The target was GATS-like protein 1 from Pseudomonadota, possibly a single domain of it. The site lay mainly near its C-terminus, across a helix, the following strand and the tail.

Target sequence: MVQEPREDGGTHRTEPSRPRKPSVTLRVMEGSYAIARLAPDAVIPDWADGPGFVSITRTTEELSILCLAERVPREIRSDAGWCGFHFAGPFAFDETGIAAAVLQPLAEAEIGIFLVSSFDTDTLFVKMEMAGRASQVLTAAGHVIAPAL

Starting design, a 63-residue minibinder: MMEKVAKFLLKLLGEGTELLKQFQVEQYYFFVFKAPMDGELYYVLATYDIDENTIRLELKKAN

Here is the predicted structure of the unmutated complex.
């Protein structure tokens, strides 16, 4: 076997004209999430950091905080009711098509999503009322759902 | 065990979901639900693999 190199490069290991779609294991996260919008120059509030998934993004236009909905104060502008699906990683930065393979079936099913990338992997959010449909669409596309038990 | 998975699936599938049947064969739990999705009613066949901790869902539109 070592006689035949396993090297990528399009010789005797040429992939099909269209690469096979990756299969991703998506772990359903516990809890309901919200994304909050604050002024771009706001101080990051104490409630932002805490248990569960946390994403804090500052741009010139906003300070955006994604966290468990129970932590977001009522007076803060937010959109709640998001269910998280964590991609079982890690993925190398040069692995291509991972996110697309997950997102494309959801887009074709017209399911609205929110995606957050981190160093090791991605995390996908859909509205709670769409989580069952999203799970069905993803499994039909060859992905694997891991429940939170 | 099976009850925990059923509770997870009821939550995942949303309000109005009714569990119709559940049973185990070897490493698999099987569930049949009747669930509203996008204004339509579906039968949902869910398979949970105990060994892999994974779920597969299949839908069939109900009348």
């Amino acid at each position: 076997m070592v006689q035949e190199p396993r090297e990528d490069g399009g010789t005797h290991r040429t992939e099909p004209s269209r690469p096979r779609k990756p299969s991703v294991t998506l772990r359903v996260m516990e809890g309901s999430y919200a994304i909050a919008r604050l002024a771009p120059d706001a101080v990051i509030p104490d409630w932002a950091d805490g248990p569960g998934f946390v994403s804090i993004t500052r741009t010139t236009e906003e300070l955006s905080i994604l966290c468990l909905a129970e932590r977001v104060p009522r007076e803060i502008r937010s959109d709640a009711g998001w269910c998280g699906f964590h991609f079982a990683g890690p993925f190398a930065f040069d692995e291509t098509g991972i996110a697309a393979a997950v997102l494309q079936p959801l887009a074709e099913a017209e399911i609205g999503i929110f995606l957050v990338s981190s160093f090791d992997t991605d995390t996908l959010f859909v509205k709670m009322e769409m989580a069952g449909r999203a799970s069905q669409v993803l499994t039909a596309a060859g992905h694997v759902i891991a429940p939170a038990l | 065990m099976m009850e925990k998975v059923a509770k997870f699936l009821l939550k995942l599938l949303g309000e109005g979901t009714e569990l119709l049947k559940q049973f185990q064969v070897e490493q698999y739990y099987f569930f049949v639900f009747k669930a509203p999705m996008d204004g339509e009613l579906y039968y949902v066949l869910a398979t949970y693999d105990i060994d892999e901790n994974t779920i597969r869902l299949e839908l069939k539109k109900a009348n």

All structures and binding effects described here were computed, and none was measured.

At the start, the binder's first helix laid Val5, Phe8 and Leu12 against a largely nonpolar target surface. Its fourth strand paired with the target through a backbone hydrogen bond between binder Ile55 and target Ile145. Each candidate was made from, and compared with, the best design so far, called the reference.

## Candidate 1

Leu13→Phe enlarged a residue in the binder's first helix that only grazed target Gly132. The substitution was predicted to improve binding and entered the reference. The ring rested against Gly132, probably because glycine leaves an exposed patch of backbone that a broad side chain can cover.

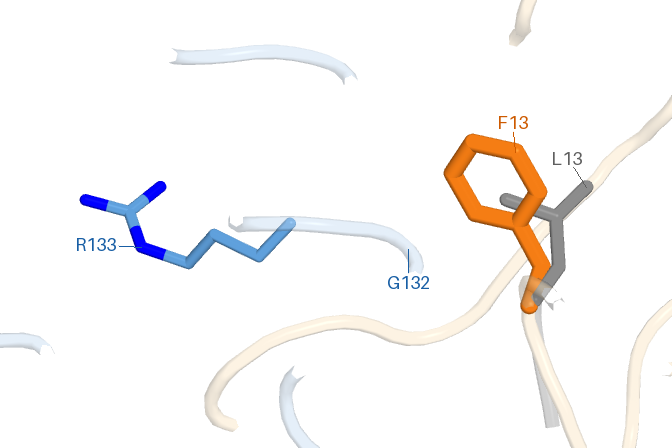
Leu13→Phe near target Gly132 and Arg133, with the old side chain gray, the new one orange and target residues blue. Only one of the repeated predictions is pictured each time, with dashes for its possible hydrogen bonds; a bond that most other predictions lack is treated as absent in the text.

## Candidate 2

Phe8→Met and Leu12→Gly in the first helix came with Arg56→Lys and Leu59→Val in the fourth strand. Phe8 had touched target Val28, Pro147 and Ala148, while Leu12 met target Ala131 and shared a backbone hydrogen bond with Gly132. Arg56 had skimmed target Thr139 and Val144, and Leu59 lay on target Gln136.

This candidate was predicted to bind far worse and was dropped. No reliable pose emerged. Lost nonpolar bulk and a helix loosened by glycine were plausible causes, but no substitution could be singled out.

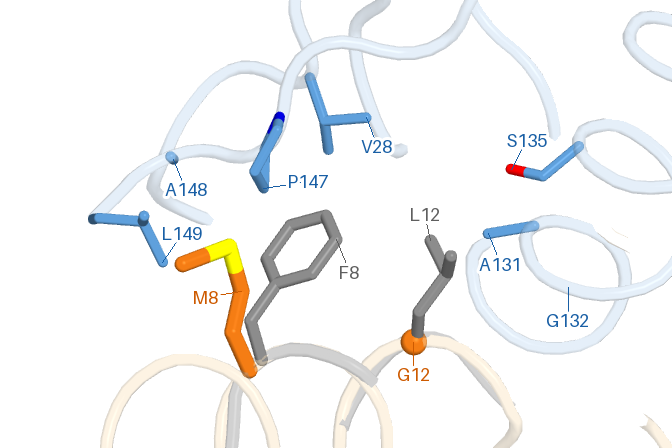
Phe8→Met and Leu12→Gly, overlaid on the reference pose near target Val28, Ala131, Gly132 and Pro147.

## Candidate 3

Arg56→Gln and Leu57→Met altered neighbors in the fourth strand. Arg56 had lightly touched target Thr139 and Val144, and Leu57 sat against target Ser135, Gln136 and Thr139. The pair was predicted to be tolerated, without gain, so the reference stayed. Met57 kept the same partners and Gln56 remained peripheral, adding only a faint touch on target His143.

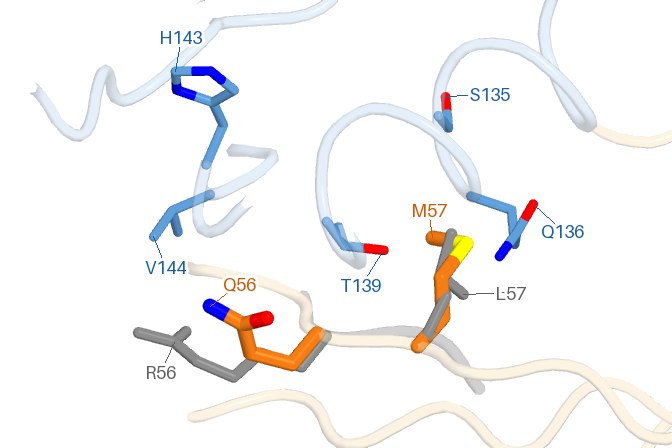
Arg56→Gln and Leu57→Met with target Ser135, Gln136, Thr139, His143 and Val144.

## Candidate 4

Phe8→Leu shrank the helix residue lying on target Val28, Pro147 and Ala148, and Leu59→Val shortened the strand residue on target Gln136. Together they were predicted to be severely damaging and were discarded. Val59 still reached Gln136, but Leu8 held only Pro147, which suggested that the missing ring contributed, though it was not tested alone here.

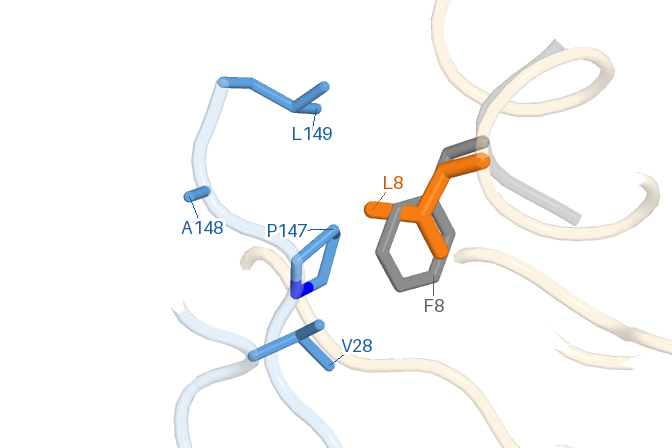
Phe8→Leu beside target Val28, Pro147, Ala148 and Leu149.

## Candidate 5

Leu59→Phe put a ring where the fourth strand met target Gln136. Predicted binding was about the same, and the reference stood. Phe59 kept that contact, but binder Met37 left target Arg133 and binder Leu57 left Gln136, perhaps offsetting any benefit of the larger surface.

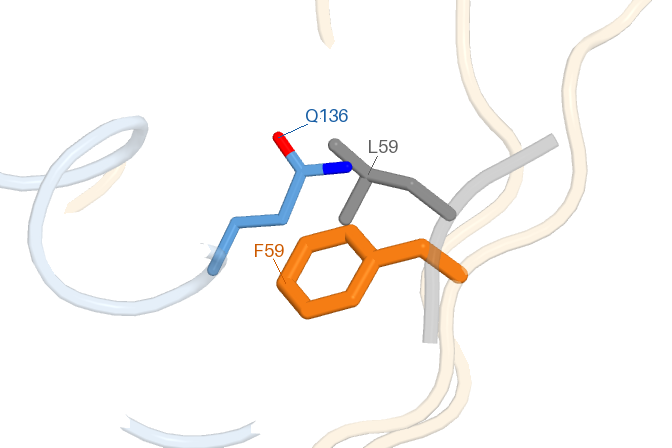
Leu59→Phe next to target Gln136.

## Candidate 6

Leu57→Met was tried alone, at the strand position facing target Ser135, Gln136 and Thr139. It was predicted to be neutral and was not kept. Methionine gave up Thr139 while binder Leu12 settled against target Gly132, apparently an even exchange.

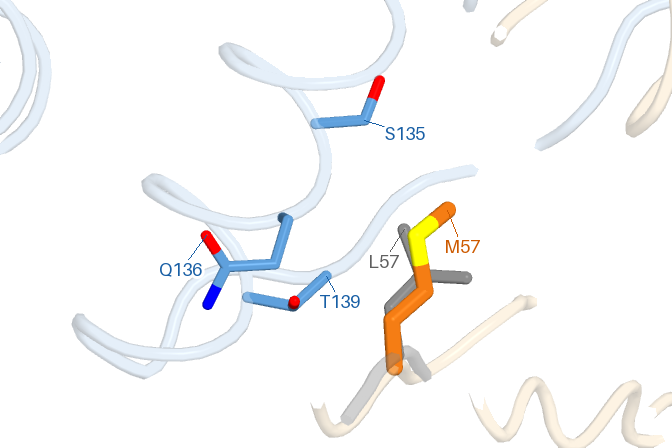
Leu57→Met with target Ser135, Gln136 and Thr139.

## Candidate 7

Met37→Leu, in the second strand, was combined with Leu59→Phe. The old residues had contacted target Arg133 and Gln136, respectively. The combination was predicted to be advantageous and became the reference.

Leu37 lay on target Gly132 and Gln136, and Phe59 also met Gln136, which binder Leu57 released. Binder Leu12 gained target Val28, and binder Asp38 gained target Arg133. Since Phe59 alone had been neutral, the gain probably required Leu37, whose branched side chain may have fitted the target helix better, alone or with Phe59.

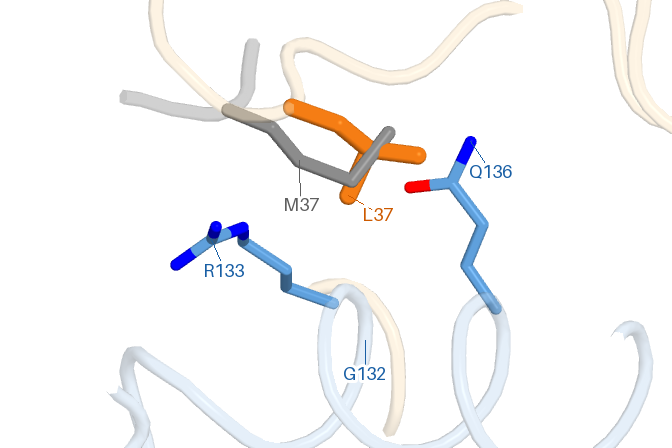
Met37→Leu beside target Gly132, Arg133 and Gln136.

## Candidate 8

Thr54→Val replaced a hydroxyl with a methyl group where the fourth strand touched target Val144. The prediction showed no real change, leaving the reference in place. Valine, nearly the same shape as threonine, made the same contact, so the hydroxyl seemed dispensable.

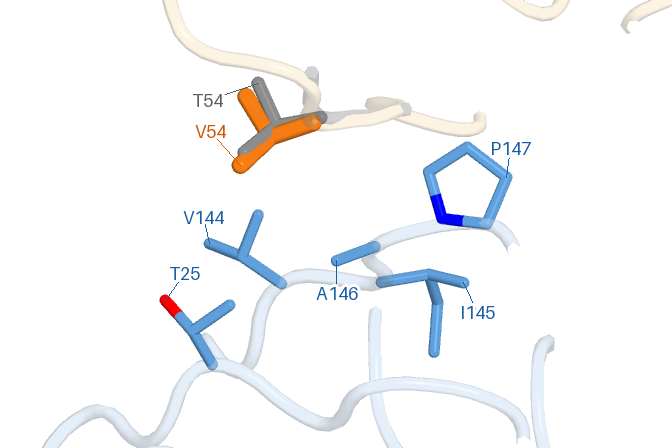
Thr54→Val near target Thr25 and Val144 through Pro147.

## Candidate 9

Arg56→Trp changed a fourth-strand residue that by now rested on target Val144. It was predicted to impair binding sharply and was rejected. Tryptophan lost Val144 and only brushed target Thr139 and His143, while binder Phe13 came off target Gly132. The rigid double ring may have shifted the binder where flexible arginine could adapt.

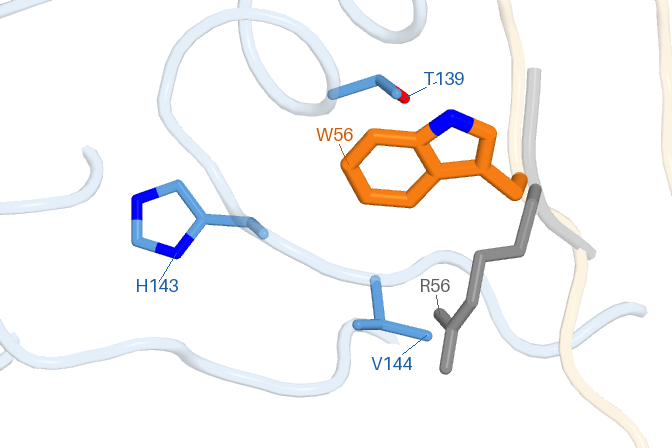
Arg56→Trp with target Thr139, His143 and Val144.

## Candidate 10

Phe8→Leu returned alone, at the helix position then touching target Val28 and Pro147. The candidate was predicted to bind worse and was set aside. Leu8 kept both partners and binder Leu12 gained target Phe85, but binder Val5 and Tyr48 both lost target Leu149. As in candidate 4, the smaller residue seemed less able to support packing along the target's tail.

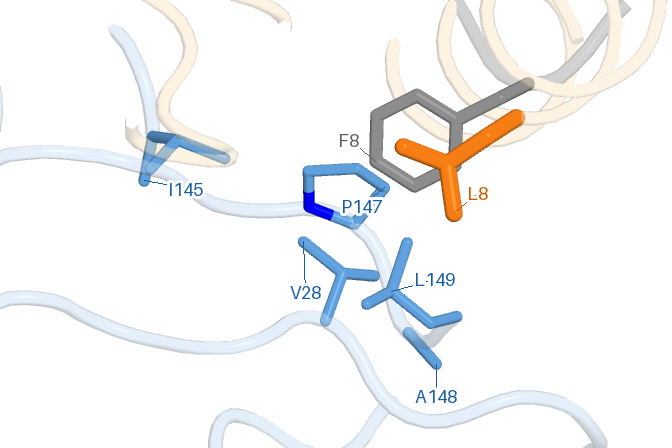
Phe8→Leu among target Val28, Ile145, Pro147, Ala148 and Leu149.

## Candidate 11

Leu12→Ala trimmed the helix residue that contacted target Val28 and Ala131 and hydrogen-bonded to the backbone of Gly132. This was predicted to be highly damaging, and leucine stayed. The binder could no longer be placed with confidence. Because alanine favors helices and retains the backbone groups, lost nonpolar packing was the likely cause.

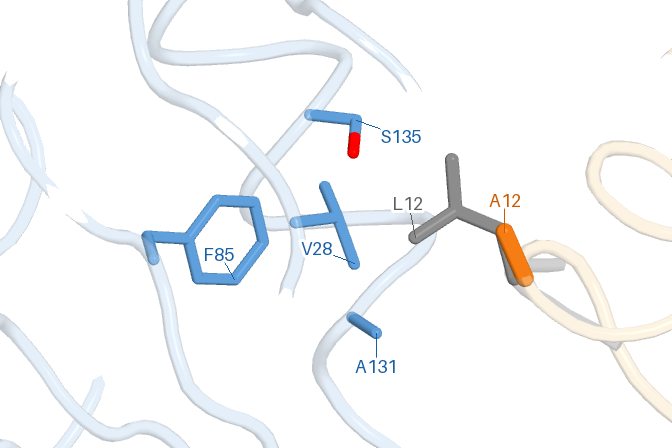
Leu12→Ala with target Val28, Phe85, Ala131 and Ser135.

## Candidate 12

Leu57→Met was repeated, with the strand leucine now touching only target Ser135 and Thr139. This time it was predicted to improve binding and was carried forward. Met57 reached target Ile145, a nonpolar partner suited to its flexible chain. Binder Leu37 and Phe59, absent from the earlier attempts, may have made that arrangement accessible.

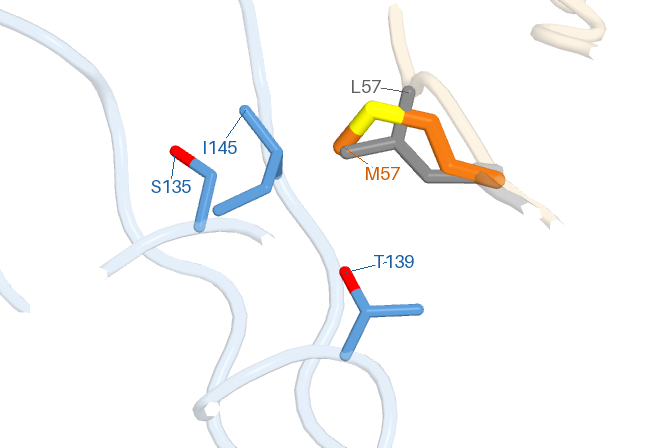
Leu57→Met near target Ser135, Thr139 and Ile145.

## Candidate 13

Thr54→Val was applied to the new reference, where threonine still lay on target Val144. Again it was predicted to be tolerated and was not adopted. Valine simply preserved the contact.

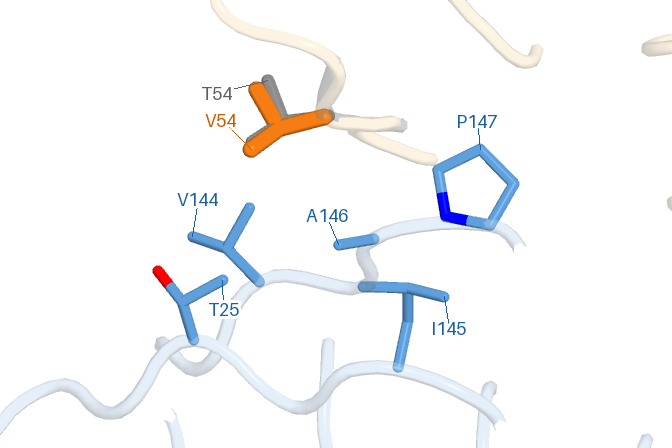
Thr54→Val alongside target Thr25 and Val144 through Pro147.

## Candidate 14

Val25→Lys added a charge in the binder's first strand, at a position with no lasting target contact. Binding was predicted to be essentially unaffected, and the reference was retained. Lysine found no partner either, presumably being too far from the interface.

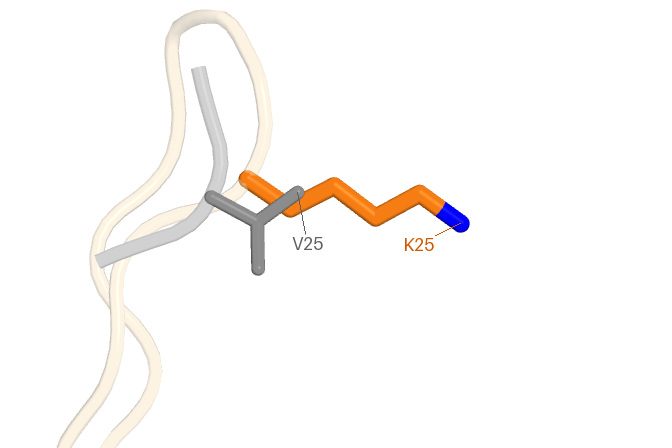
Val25→Lys, with no target residue near enough to draw.

## Candidate 15

Tyr42→Thr and Tyr48→Trp changed the third strand. Tyr42 had grazed target Gln136, whereas Tyr48 covered target Pro147 and Leu149. The pair was predicted to impair binding and was dropped. Thr42 made no stable contact, Trp48 kept only Leu149, and binder Leu12 lost target Val28, although binder Phe8 gained target Ile145. Losing the tyrosine ring against proline may have mattered, but the substitutions were not separated.

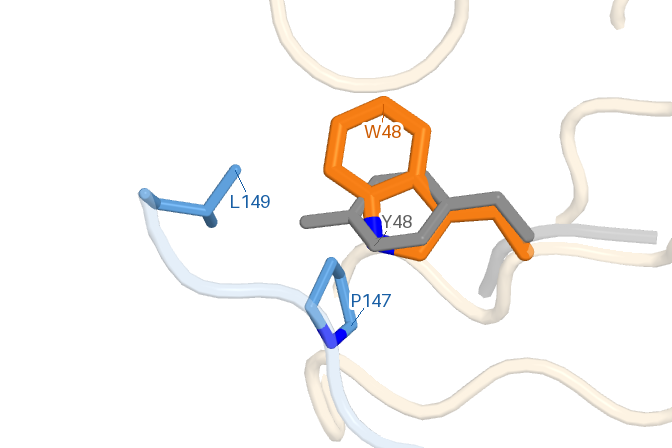
Tyr48→Trp beside target Pro147 and Leu149.

## Candidate 16

Phe33→Leu in the second strand accompanied Asn53→Asp, Thr54→Val and Lys61→Pro in the fourth. Asn53 had touched target Pro147 and Thr54 target Val144, while the other two had no persistent target partner. The set was predicted to be advantageous, and all four entered the reference.

Asp53 formed a salt bridge with target Arg27, Val54 stayed on target Val144, and binder Leu12 lost target Val28. Leu33 and Pro61 remained out of steady contact. The new charge pair was the likeliest explanation, given that Val54 alone had been neutral, but Asp53 was never tested by itself.

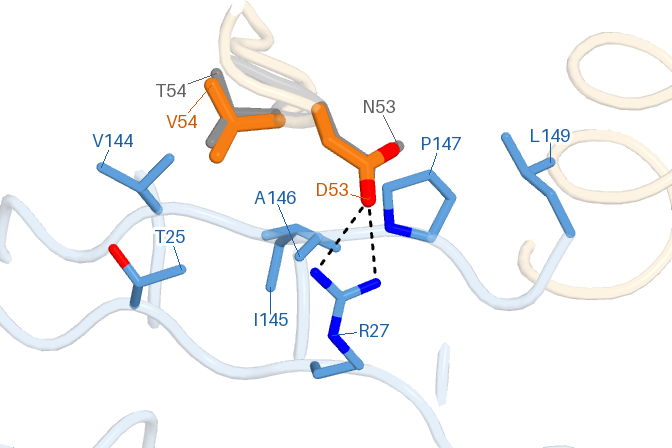
Asn53→Asp and Thr54→Val near target Thr25, Arg27, Val144 and Pro147.

## Candidate 17

Leu37→Ile came with Arg56→Tyr. Leu37 had rested on target Gly132 and Gln136, and Arg56 now only skimmed target Val144. Predicted binding hardly moved, so neither was kept. Ile37 met target Arg133 and Gln136, and Tyr56 lay against Val144. Position 56 could evidently accept a ring, so tryptophan's problem was more likely its size or shape.

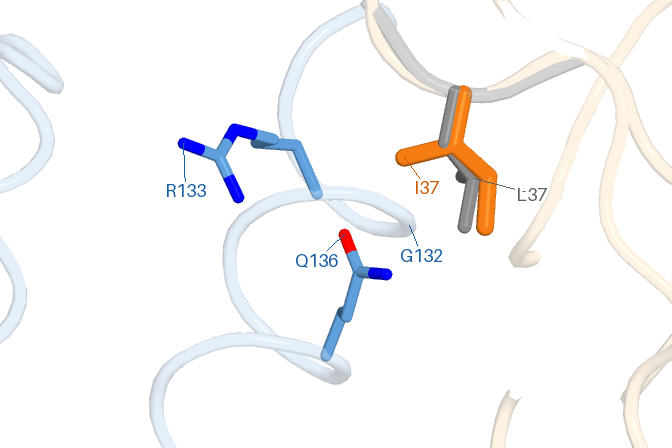
Leu37→Ile with target Gly132, Arg133 and Gln136.

## Candidate 18

Leu37→Gln made the residue on target Gly132 and Gln136 polar, while Met57→Leu reverted the one on target Ile145. The candidate was predicted to bind much worse and was discarded.

Gln37 moved to target Glu129, and Leu57 retained Ile145. Despite some new contacts elsewhere, binder Val5, Phe8 and Tyr48 lost target Leu149, Ala148 and Pro147, respectively. Glutamine may have suited the helix surface poorly and displaced the binder, though the reversion could also have contributed.

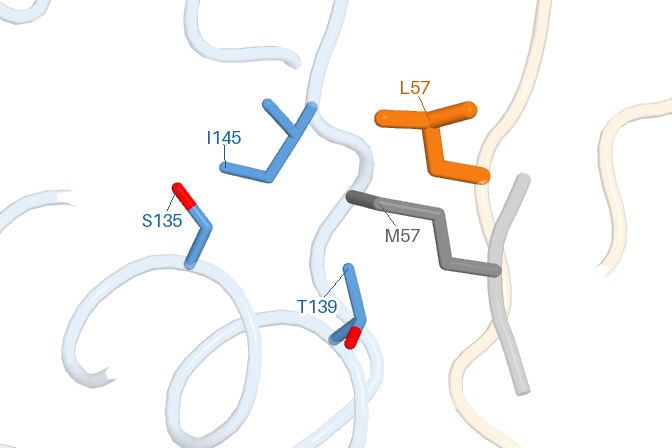
Met57→Leu near target Ser135, Thr139 and Ile145.

## Candidate 19

Asp38→Gln removed the charge from a binder loop residue in slight contact with target Arg133. The substitution was predicted to be tolerated, and the reference was unchanged. Glutamine reached target Met130 and Arg133, its added packing perhaps balancing a lost attraction to the arginine.

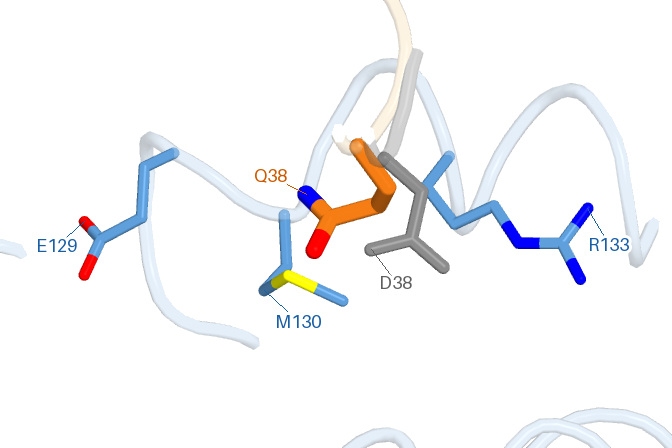
Draft substitution Asp38→Gln beside target Glu129, Met130 and Arg133.

## The final design

Candidate 16 was the best overall and was predicted to bind far better than the start. It carried Leu13→Phe, Phe33→Leu, Met37→Leu, Asn53→Asp, Thr54→Val, Leu57→Met, Leu59→Phe and Lys61→Pro, and its interface was modelled with confidence.

Final sequence: MMEKVAKFLLKLFGEGTELLKQFQVEQYYFFVLKAPLDGELYYVLATYDIDEDVIRMEFKPAN

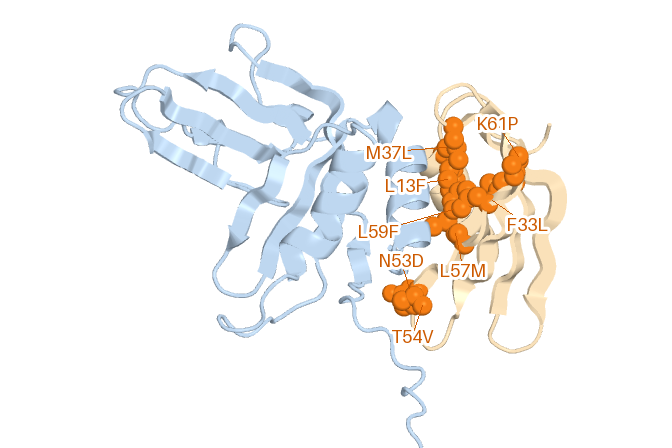
The final complex, with the target pale blue, the binder pale orange and side chains that differ from the start as orange spheres.

The predictions favored a mostly nonpolar interface around the backbone hydrogen bonds from binder Leu12 and Ile55 to target Gly132 and Ile145. In the binder's helix, that meant phenylalanine at 8 against target Val28 and the tail, leucine at 12, and phenylalanine at 13 over target Gly132. Binder Val5 and Tyr48 completed the packing on the tail.

In the binder's strands, they favored a branched nonpolar residue at 37 against the target helix and, once Leu37 and Phe59 were present, methionine at 57. An acidic residue at 53, facing target Arg27, probably helped. Binder positions 25, 38 and 54 accepted the substitutions tried.

The changes to avoid were smaller side chains at binder positions 8 and 12 and tryptophan at 56. Glutamine at 37 and replacement of the tyrosines at 42 and 48 were also suspect, though tested only in combinations.